A tyrosine near the end of the phage tail assembly protein offers its ring to a binder from a helical surface, with an isoleucine beside it and acidic and polar side chains nearby. This surface was the site of a 113-residue nanobody design. Every structure and effect described here was predicted by a structural model, and none has been verified by experiment.

Target sequence: MAKLPDYLKFNHETGHCDITLSRPLKIAGVDVSVLRMREPTVADQEIASDMGGSDAAREIQTFANLCEQAPDDIRRLPLKDYKRLQSAYISFLD

Starting nanobody: QVQLQESGGGLVQPGGSLRLSCAASGTNSGSFLMGWYRQAPGKERELVASIFSSGNEFYAESVEGRFTISRDNVKNTLYLQMNSLKPEDTAMYYCRDLTTNSWGQGTQVTVSS

Predicted structure:
Amino acid sequence: MAKLPDYLKFNHETGHCDITLSRPLKIAGVDVSVLRMREPTVADQEIASDMGGSDAAREIQTFANLCEQAPDDIRRLPLKDYKRLQSAYISFLD
Amino acid sequence: QVQLQESGGGLVQPGGSLRLSCAASGTNSGSFLMGWYRQAPGKERELVASIFSSGNEFYAESVEGRFTISRDNVKNTLYLQMNSLKPEDTAMYYCRDLTTNSWGQGTQVTVSS
Repeated sequence: MAKLPDYLKFNHETGHCDITLSRPLKIAGVDVSVLRMREPTVADQEIASDMGGSDAAREIQTFANLCEQAPDDIRRLPLKDYKRLQSAYISFLD
Repeated sequence: QVQLQESGGGLVQPGGSLRLSCAASGTNSGSFLMGWYRQAPGKERELVASIFSSGNEFYAESVEGRFTISRDNVKNTLYLQMNSLKPEDTAMYYCRDLTTNSWGQGTQVTVSS
């Protein structure tokens, strides 16, 4: 089976992926070290396809929705950690 | 509605190289994720490589180090550079816009000694 990065942990009963960040992100005054991404659905793809704005803005909003976070908190992620969210997203689509 | 057209497939010897192209046209619904899939005879389609609009690339383990995905946003074209080809790379290769769930028609790659 495909090898998953050590920062991704999937829960097949709940359909989510826990993504360990390389360093904590402060959200609403609390240090968050793990973001949880739910499995994207066909509806999520429709919403993303119908969004306006730049490709980058649509991607950030999609990850924000799937992780139940504000888009501005996603924007504050280090690029290394943003790539971890991208890896999780791809793993759901494979 | 995005329309996708692949080209660049063909017959090549083991160890050879090919470059696949996918021209995207049609309704400008924007995509942040494009990818290449392949389907060998008797097998299910598998994701080979993908690229986000940020430029971050992801590869299947079987092709990592040998294949390179790239995107030309001016030409609206997706590429797959395939080096060190092996017989097991023989498949129909499909371009996919993973945001709009649109597929191209496919281009055949055959790696044969």

Residues are numbered sequentially along each chain, not by an antibody scheme. At the start, the nanobody's Phe32 and Leu33 (CDR1) and Phe52 (CDR2) gathered around the target's Tyr89, while Phe58 (CDR2) lay along the same helix and CDR3 reached the target's Gln45, Ala48 and Leu93. All mutations were in the nanobody, and each variant was built on and compared with the best design so far, the incumbent.

## Variant 1: positions 32 and 99

Phe32Lys/Thr99Val was predicted to be strongly deleterious. Phe32 had rested against the target's Asp55, Arg58, Glu59, Thr62 and Tyr89, and Thr99 against its Ala48, but the variant could not be placed reliably. Lysine may have put a charge where a nonpolar surface was needed, although the two mutations were not separated.

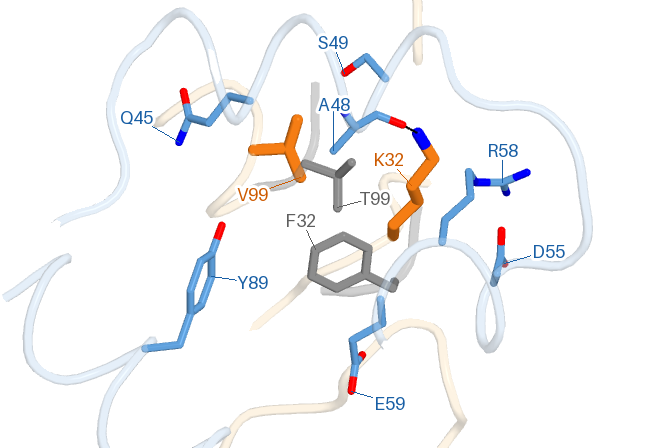
Phe32Lys/Thr99Val near the target's Gln45, Ala48, Glu59 and Tyr89, with old side chains in gray, new ones in orange and target residues in blue. Only one of the repeated predictions is pictured each time, with dashes for its possible hydrogen bonds; a bond that most other predictions lack is treated as absent in the text.

## Variant 2: positions 32 and 58

With Phe32Asn/Phe58Ser, predicted binding was far weaker, and no trustworthy complex emerged. Besides the ring at 32, this variant gave up the one that covered the target's Lys83, Gln86, Ser87 and Ile90. Small polar side chains probably could not replace so much hydrophobic packing.

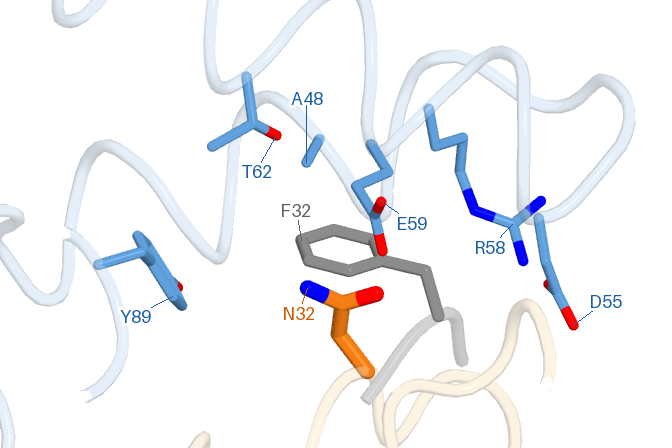
Phe32Asn beside the target's Asp55, Arg58, Glu59, Thr62 and Tyr89.

## Variant 3: positions 58 and 99

Phe58Tyr/Thr99Phe was predicted to destabilize the complex severely, leaving the binding mode uncertain. Tyrosine added a hydroxyl to the ring lying on the target helix, and phenylalanine brought much more bulk to the contact with the target's Ala48. Either could have crowded the interface.

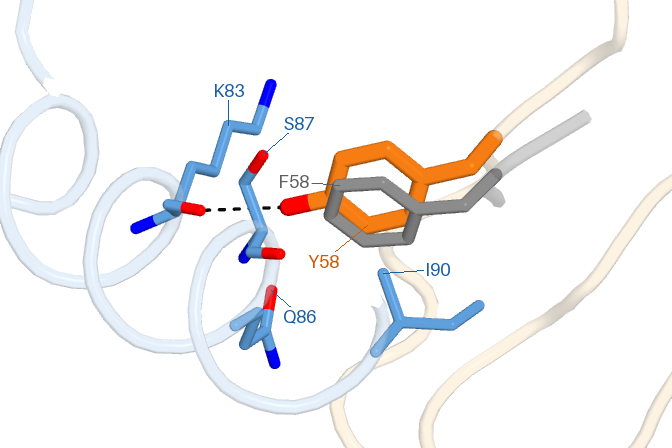
Phe58Tyr with the target's Lys83, Gln86, Ser87 and Ile90.

## Variant 4: position 53

The Ser53Lys variant was predicted to bind worse. Ser53 had touched the target's Asp55 and hydrogen-bonded to its Glu59; lysine formed a salt bridge with Asp55 but lost the hydrogen bond. Although the nanobody's Leu47 gained contact with Asp94, Phe32 left Asp55 and Thr99 left Ala48. The long side chain may have disturbed the fit by more than an ion pair could repay.

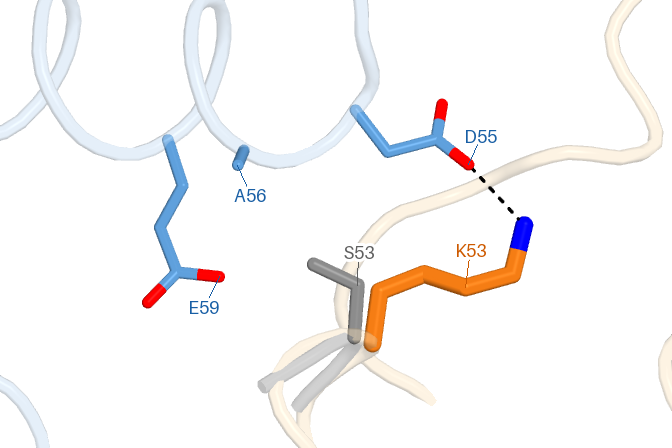
Ser53Lys among the target's Asp55, Ala56 and Glu59.

## Variant 5: position 52

Phe52Leu weakened predicted binding drastically. Phe52 had sat centrally among the target's Glu59, Phe63, Gln86, Tyr89 and Ile90, and with leucine the model found no convincing arrangement. Since leucine is also hydrophobic, the ring's size and flat shape appeared to matter.

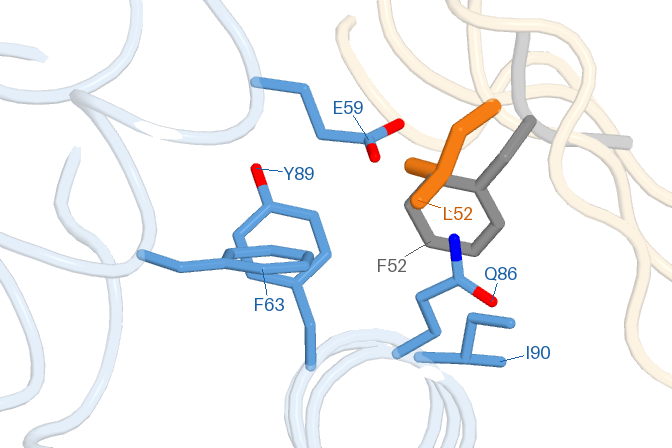
Phe52Leu amid the target's Glu59, Phe63, Gln86, Tyr89 and Ile90.

## Variant 6: position 58

Phe58Met was predicted to be highly deleterious, and the nanobody's placement became unreliable. A narrow, flexible methionine presumably covered the target's Lys83, Gln86, Ser87 and Ile90 less well than a rigid ring.

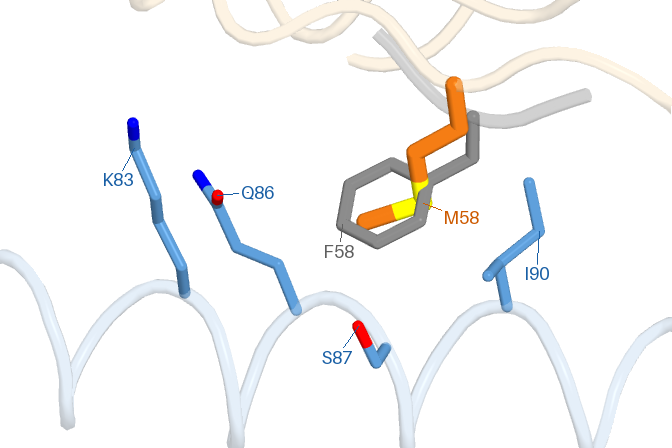
Phe58Met against the target's Lys83, Gln86, Ser87 and Ile90.

## Variant 7: positions 99 and 100

For Thr99Ala/Thr100Phe, predicted binding was weaker. Ala99 gave up threonine's contact with the target's Ala48 and only grazed Gln45, while Phe100 settled against the target's Ser49, which Thr100 had hardly reached. The loss at 99 may have outweighed the gain, or phenylalanine may have suited this polar edge poorly.

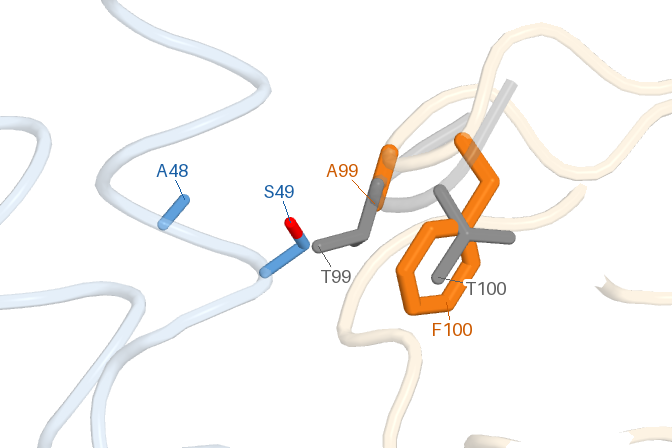
Thr99Ala/Thr100Phe next to the target's Ala48 and Ser49.

## Variant 8: position 100

Thr100His was predicted to stabilize the complex, and this variant became the incumbent. Histidine turned a glancing contact with the target's Ser49 into steady packing, and the nanobody's Asn101 came to rest on the target's Gln45. A polar ring plausibly suited the rim, where it could add contact while remaining partly hydrated.

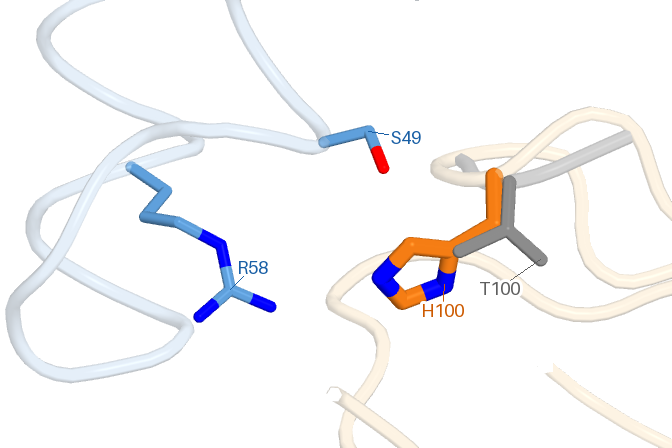
Thr100His with the target's Ser49 and Arg58.

## Variant 9: positions 32 and 54

Phe32Lys/Ser54Lys was predicted to bind far worse. The nanobody adopted a different orientation, in which Lys32 made no lasting contact and Lys54 lay against the target's Glu68, whereas Ser54 had hydrogen-bonded to its Gln86. Acidic residues around the original site were evidently not enough to hold a binder carrying these lysines.

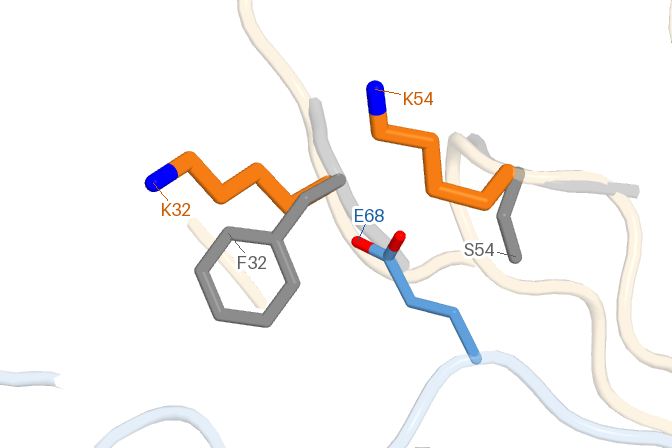
Phe32Lys/Ser54Lys and the target's Glu68, with the old binder superimposed on the new pose.

## Variant 10: positions 32 and 99

Phe32Met/Thr99Val was predicted to be beneficial and joined His100 in the incumbent. Met32 kept contact with the target's Glu59, Thr62 and Tyr89, left Asp55 and Arg58, and reached Phe63. Val99 moved from the target's Ala48 to Gln45.

The surrounding contacts shifted too. The nanobody's Tyr37, Ser54 and Arg96 gained hydrogen bonds to the target's Asp94, Glu59 and Leu93 backbone, respectively. Its Gly30 and Leu98 lost backbone hydrogen bonds to the target's Arg58 and Gln45, and its Asn56 left Lys83. A pliable nonpolar side chain at 32 may have let the interface resettle, but neither mutation was tested alone. Because Val99 was also present in variant 1, lysine was the likelier cause of that result.

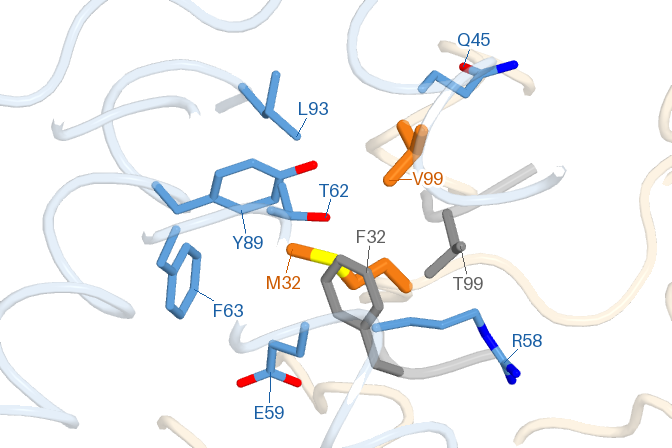
Phe32Met/Thr99Val with the target's Gln45, Glu59, Thr62, Phe63 and Tyr89.

## Variant 11: positions 52 and 98

Predicted binding fell steeply with Phe52Lys/Leu98Ile, and no dependable complex was obtained. Lysine put a charge in place of the ring against the target's Tyr89 and Ile90, while isoleucine altered the shape that met its Leu93. Given variant 5, losing the ring could have been sufficient.

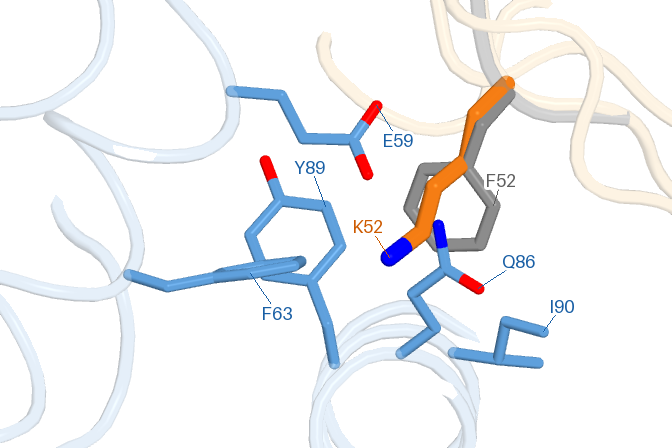
Phe52Lys near the target's Glu59, Phe63, Gln86, Tyr89 and Ile90, with the variant superimposed on the earlier design's pose.

## Variant 12: positions 33 and 96

Leu33Ser/Arg96Val was predicted to destabilize the complex greatly, and the model could not settle on an orientation. Leu33 had covered the target's Tyr89 and Ile90, and Arg96 had hydrogen-bonded to its Leu93 backbone. Serine offers little nonpolar surface and valine has no side-chain donor, so both interactions were probably forfeited.

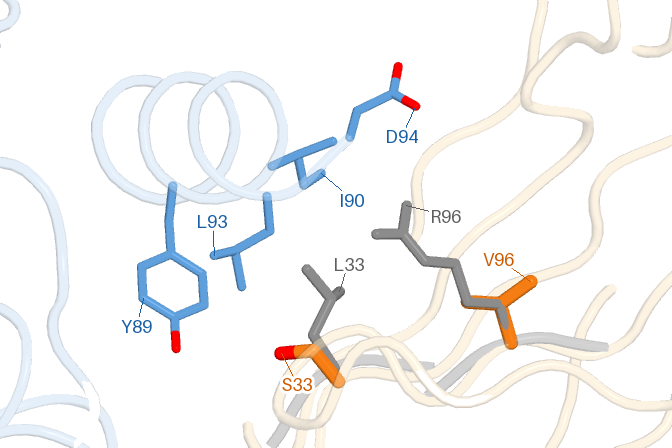
Leu33Ser/Arg96Val by the target's Tyr89, Ile90, Leu93 and Asp94, with the variant overlaid on the earlier design's pose.

## Variant 13: positions 52 and 53

The Phe52Met/Ser53Lys variant was predicted to bind much worse and had no well-defined position on the target. It removed the central ring and reintroduced lysine beside the target's Asp55. Each change resembled or repeated an earlier unfavorable one, so both may have contributed.

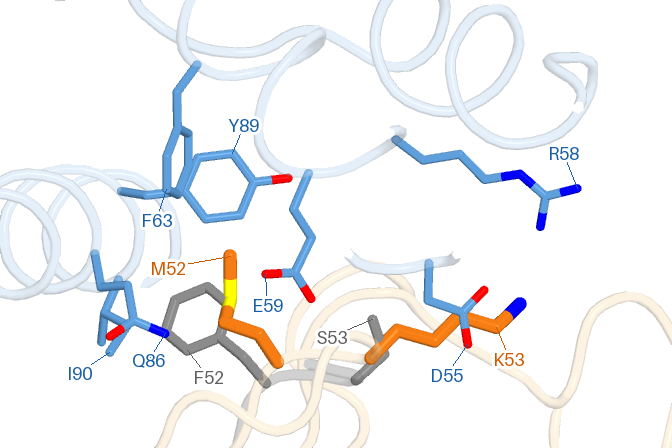
Phe52Met/Ser53Lys among the target's Asp55, Glu59, Gln86, Tyr89 and Ile90.

## Variant 14: positions 28 and 58

Asn28Ile/Phe58Leu was predicted to be deleterious. Neither side chain at 28 engaged the target steadily. Leu58 retained the target's Gln86, Ser87 and Ile90 but lost Lys83, while the nanobody's Phe52 gained contact with Phe63. Leucine's shorter reach was the likeliest cost, though an indirect effect of Ile28 could not be excluded.

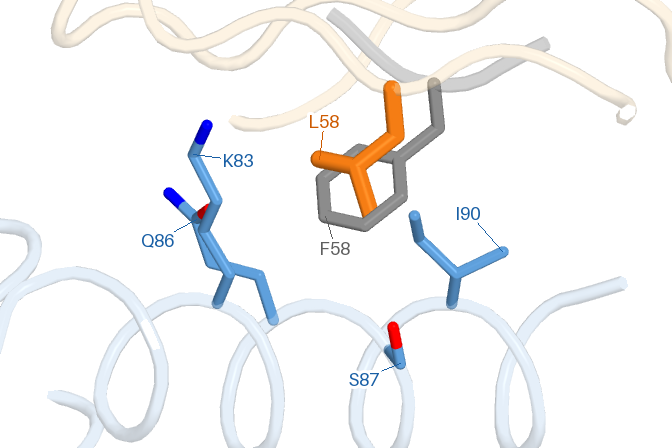
Phe58Leu alongside the target's Lys83, Gln86, Ser87 and Ile90.

## Variant 15: positions 52 and 54

With Phe52His/Ser54His, predicted binding was far weaker, and the modelled complex was unreliable. Histidine kept a ring at 52, but a smaller, more polar one that probably matched the target's Tyr89 and Ile90 poorly. At 54 it replaced the compact serine that hydrogen-bonded to the target's Glu59.

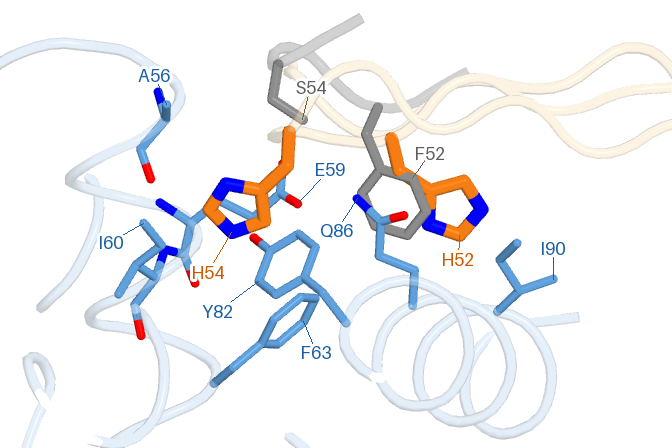
Phe52His/Ser54His near the target's Ala56, Glu59, Phe63, Gln86 and Ile90, with the variant placed on the earlier design's pose.

## Variant 16: positions 53 and 56

Ser53Ala/Asn56Ser strengthened predicted binding, and both mutations were carried forward. Ala53 met the target's Asp55 as serine had, and Ser56 kept the hydrogen bond to its Gln86 without asparagine's additional packing. The incumbent's Ser53 no longer hydrogen-bonded to Glu59, so its hydroxyl may have been dispensable. The contacts did not explain the gain or show which mutation supplied it.

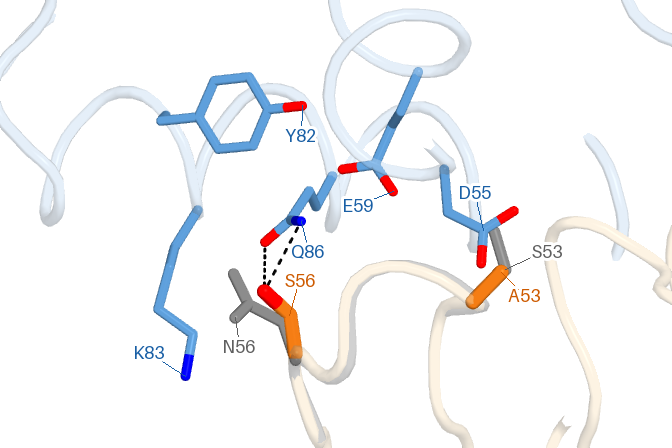
Ser53Ala/Asn56Ser with the target's Asp55, Glu59, Lys83 and Gln86.

## Variant 17: positions 100 and 101

His100Thr/Asn101Asp was predicted to be neutral, and the incumbent was retained. His100 had by then formed a hydrogen bond to the target's Gln45, which threonine lost, and neither residue at 101 held a steady contact. Histidine may have mattered less in the resettled interface, or aspartate may have compensated indirectly.

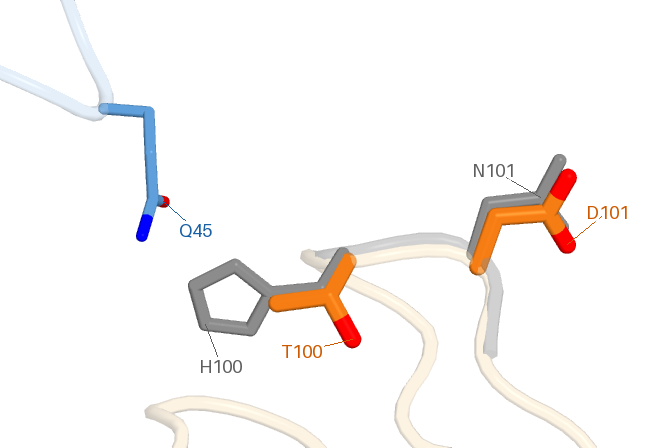
His100Thr/Asn101Asp near the target's Gln45.

## The resulting design

The best design was variant 16, carrying Phe32Met/Ser53Ala/Asn56Ser/Thr99Val/Thr100His. It was predicted to bind far better than the starting nanobody, and its interface was modelled with confidence.

Final nanobody: QVQLQESGGGLVQPGGSLRLSCAASGTNSGSMLMGWYRQAPGKERELVASIFASGSEFYAESVEGRFTISRDNVKNTLYLQMNSLKPEDTAMYYCRDLVHNSWGQGTQVTVSS

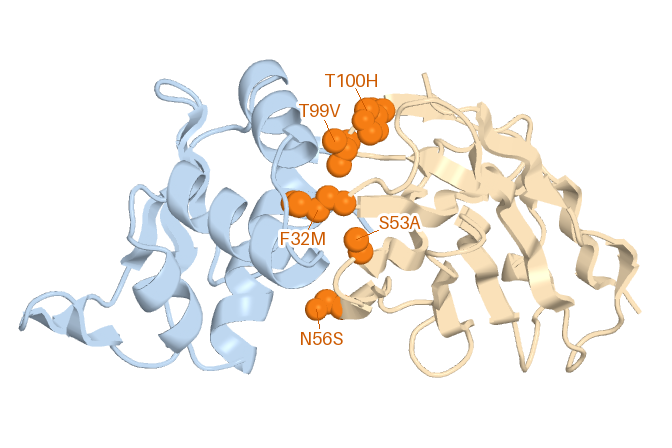
The whole final complex, with the target in pale blue, the binder in pale orange and side chains that differ from the start as orange spheres.

## What the target wants from a binder

The predictions favored nonpolar coverage of the target's Tyr89 and Ile90, supplied by the nanobody's Met32, Leu33, Phe52 and Phe58. Every variant that replaced phenylalanine at 52 or 58 fared worse, including single substitutions with other hydrophobic residues. Position 32 accepted phenylalanine or methionine, whereas variants with lysine or asparagine there were heavily disfavored.

Around this core, they favored small side chains in CDR2: alanine at 53 against the target's Asp55, and serines at 54 and 56 hydrogen-bonding to its Glu59 and Gln86. At the end of the target chain, the nanobody's Tyr37 and Leu47 met Asp94, while Arg96 and Leu98 held Leu93, although none of these was tested alone. Valine at 99 and histidine at 100 suited the rim near the target's Gln45, with histidine apparently the less essential in the final setting.

The changes to avoid, by these predictions, were loss of the central phenylalanines, polar or charged residues in the core, and lysines placed by the target's acidic residues, where even a new salt bridge came with weaker predicted binding.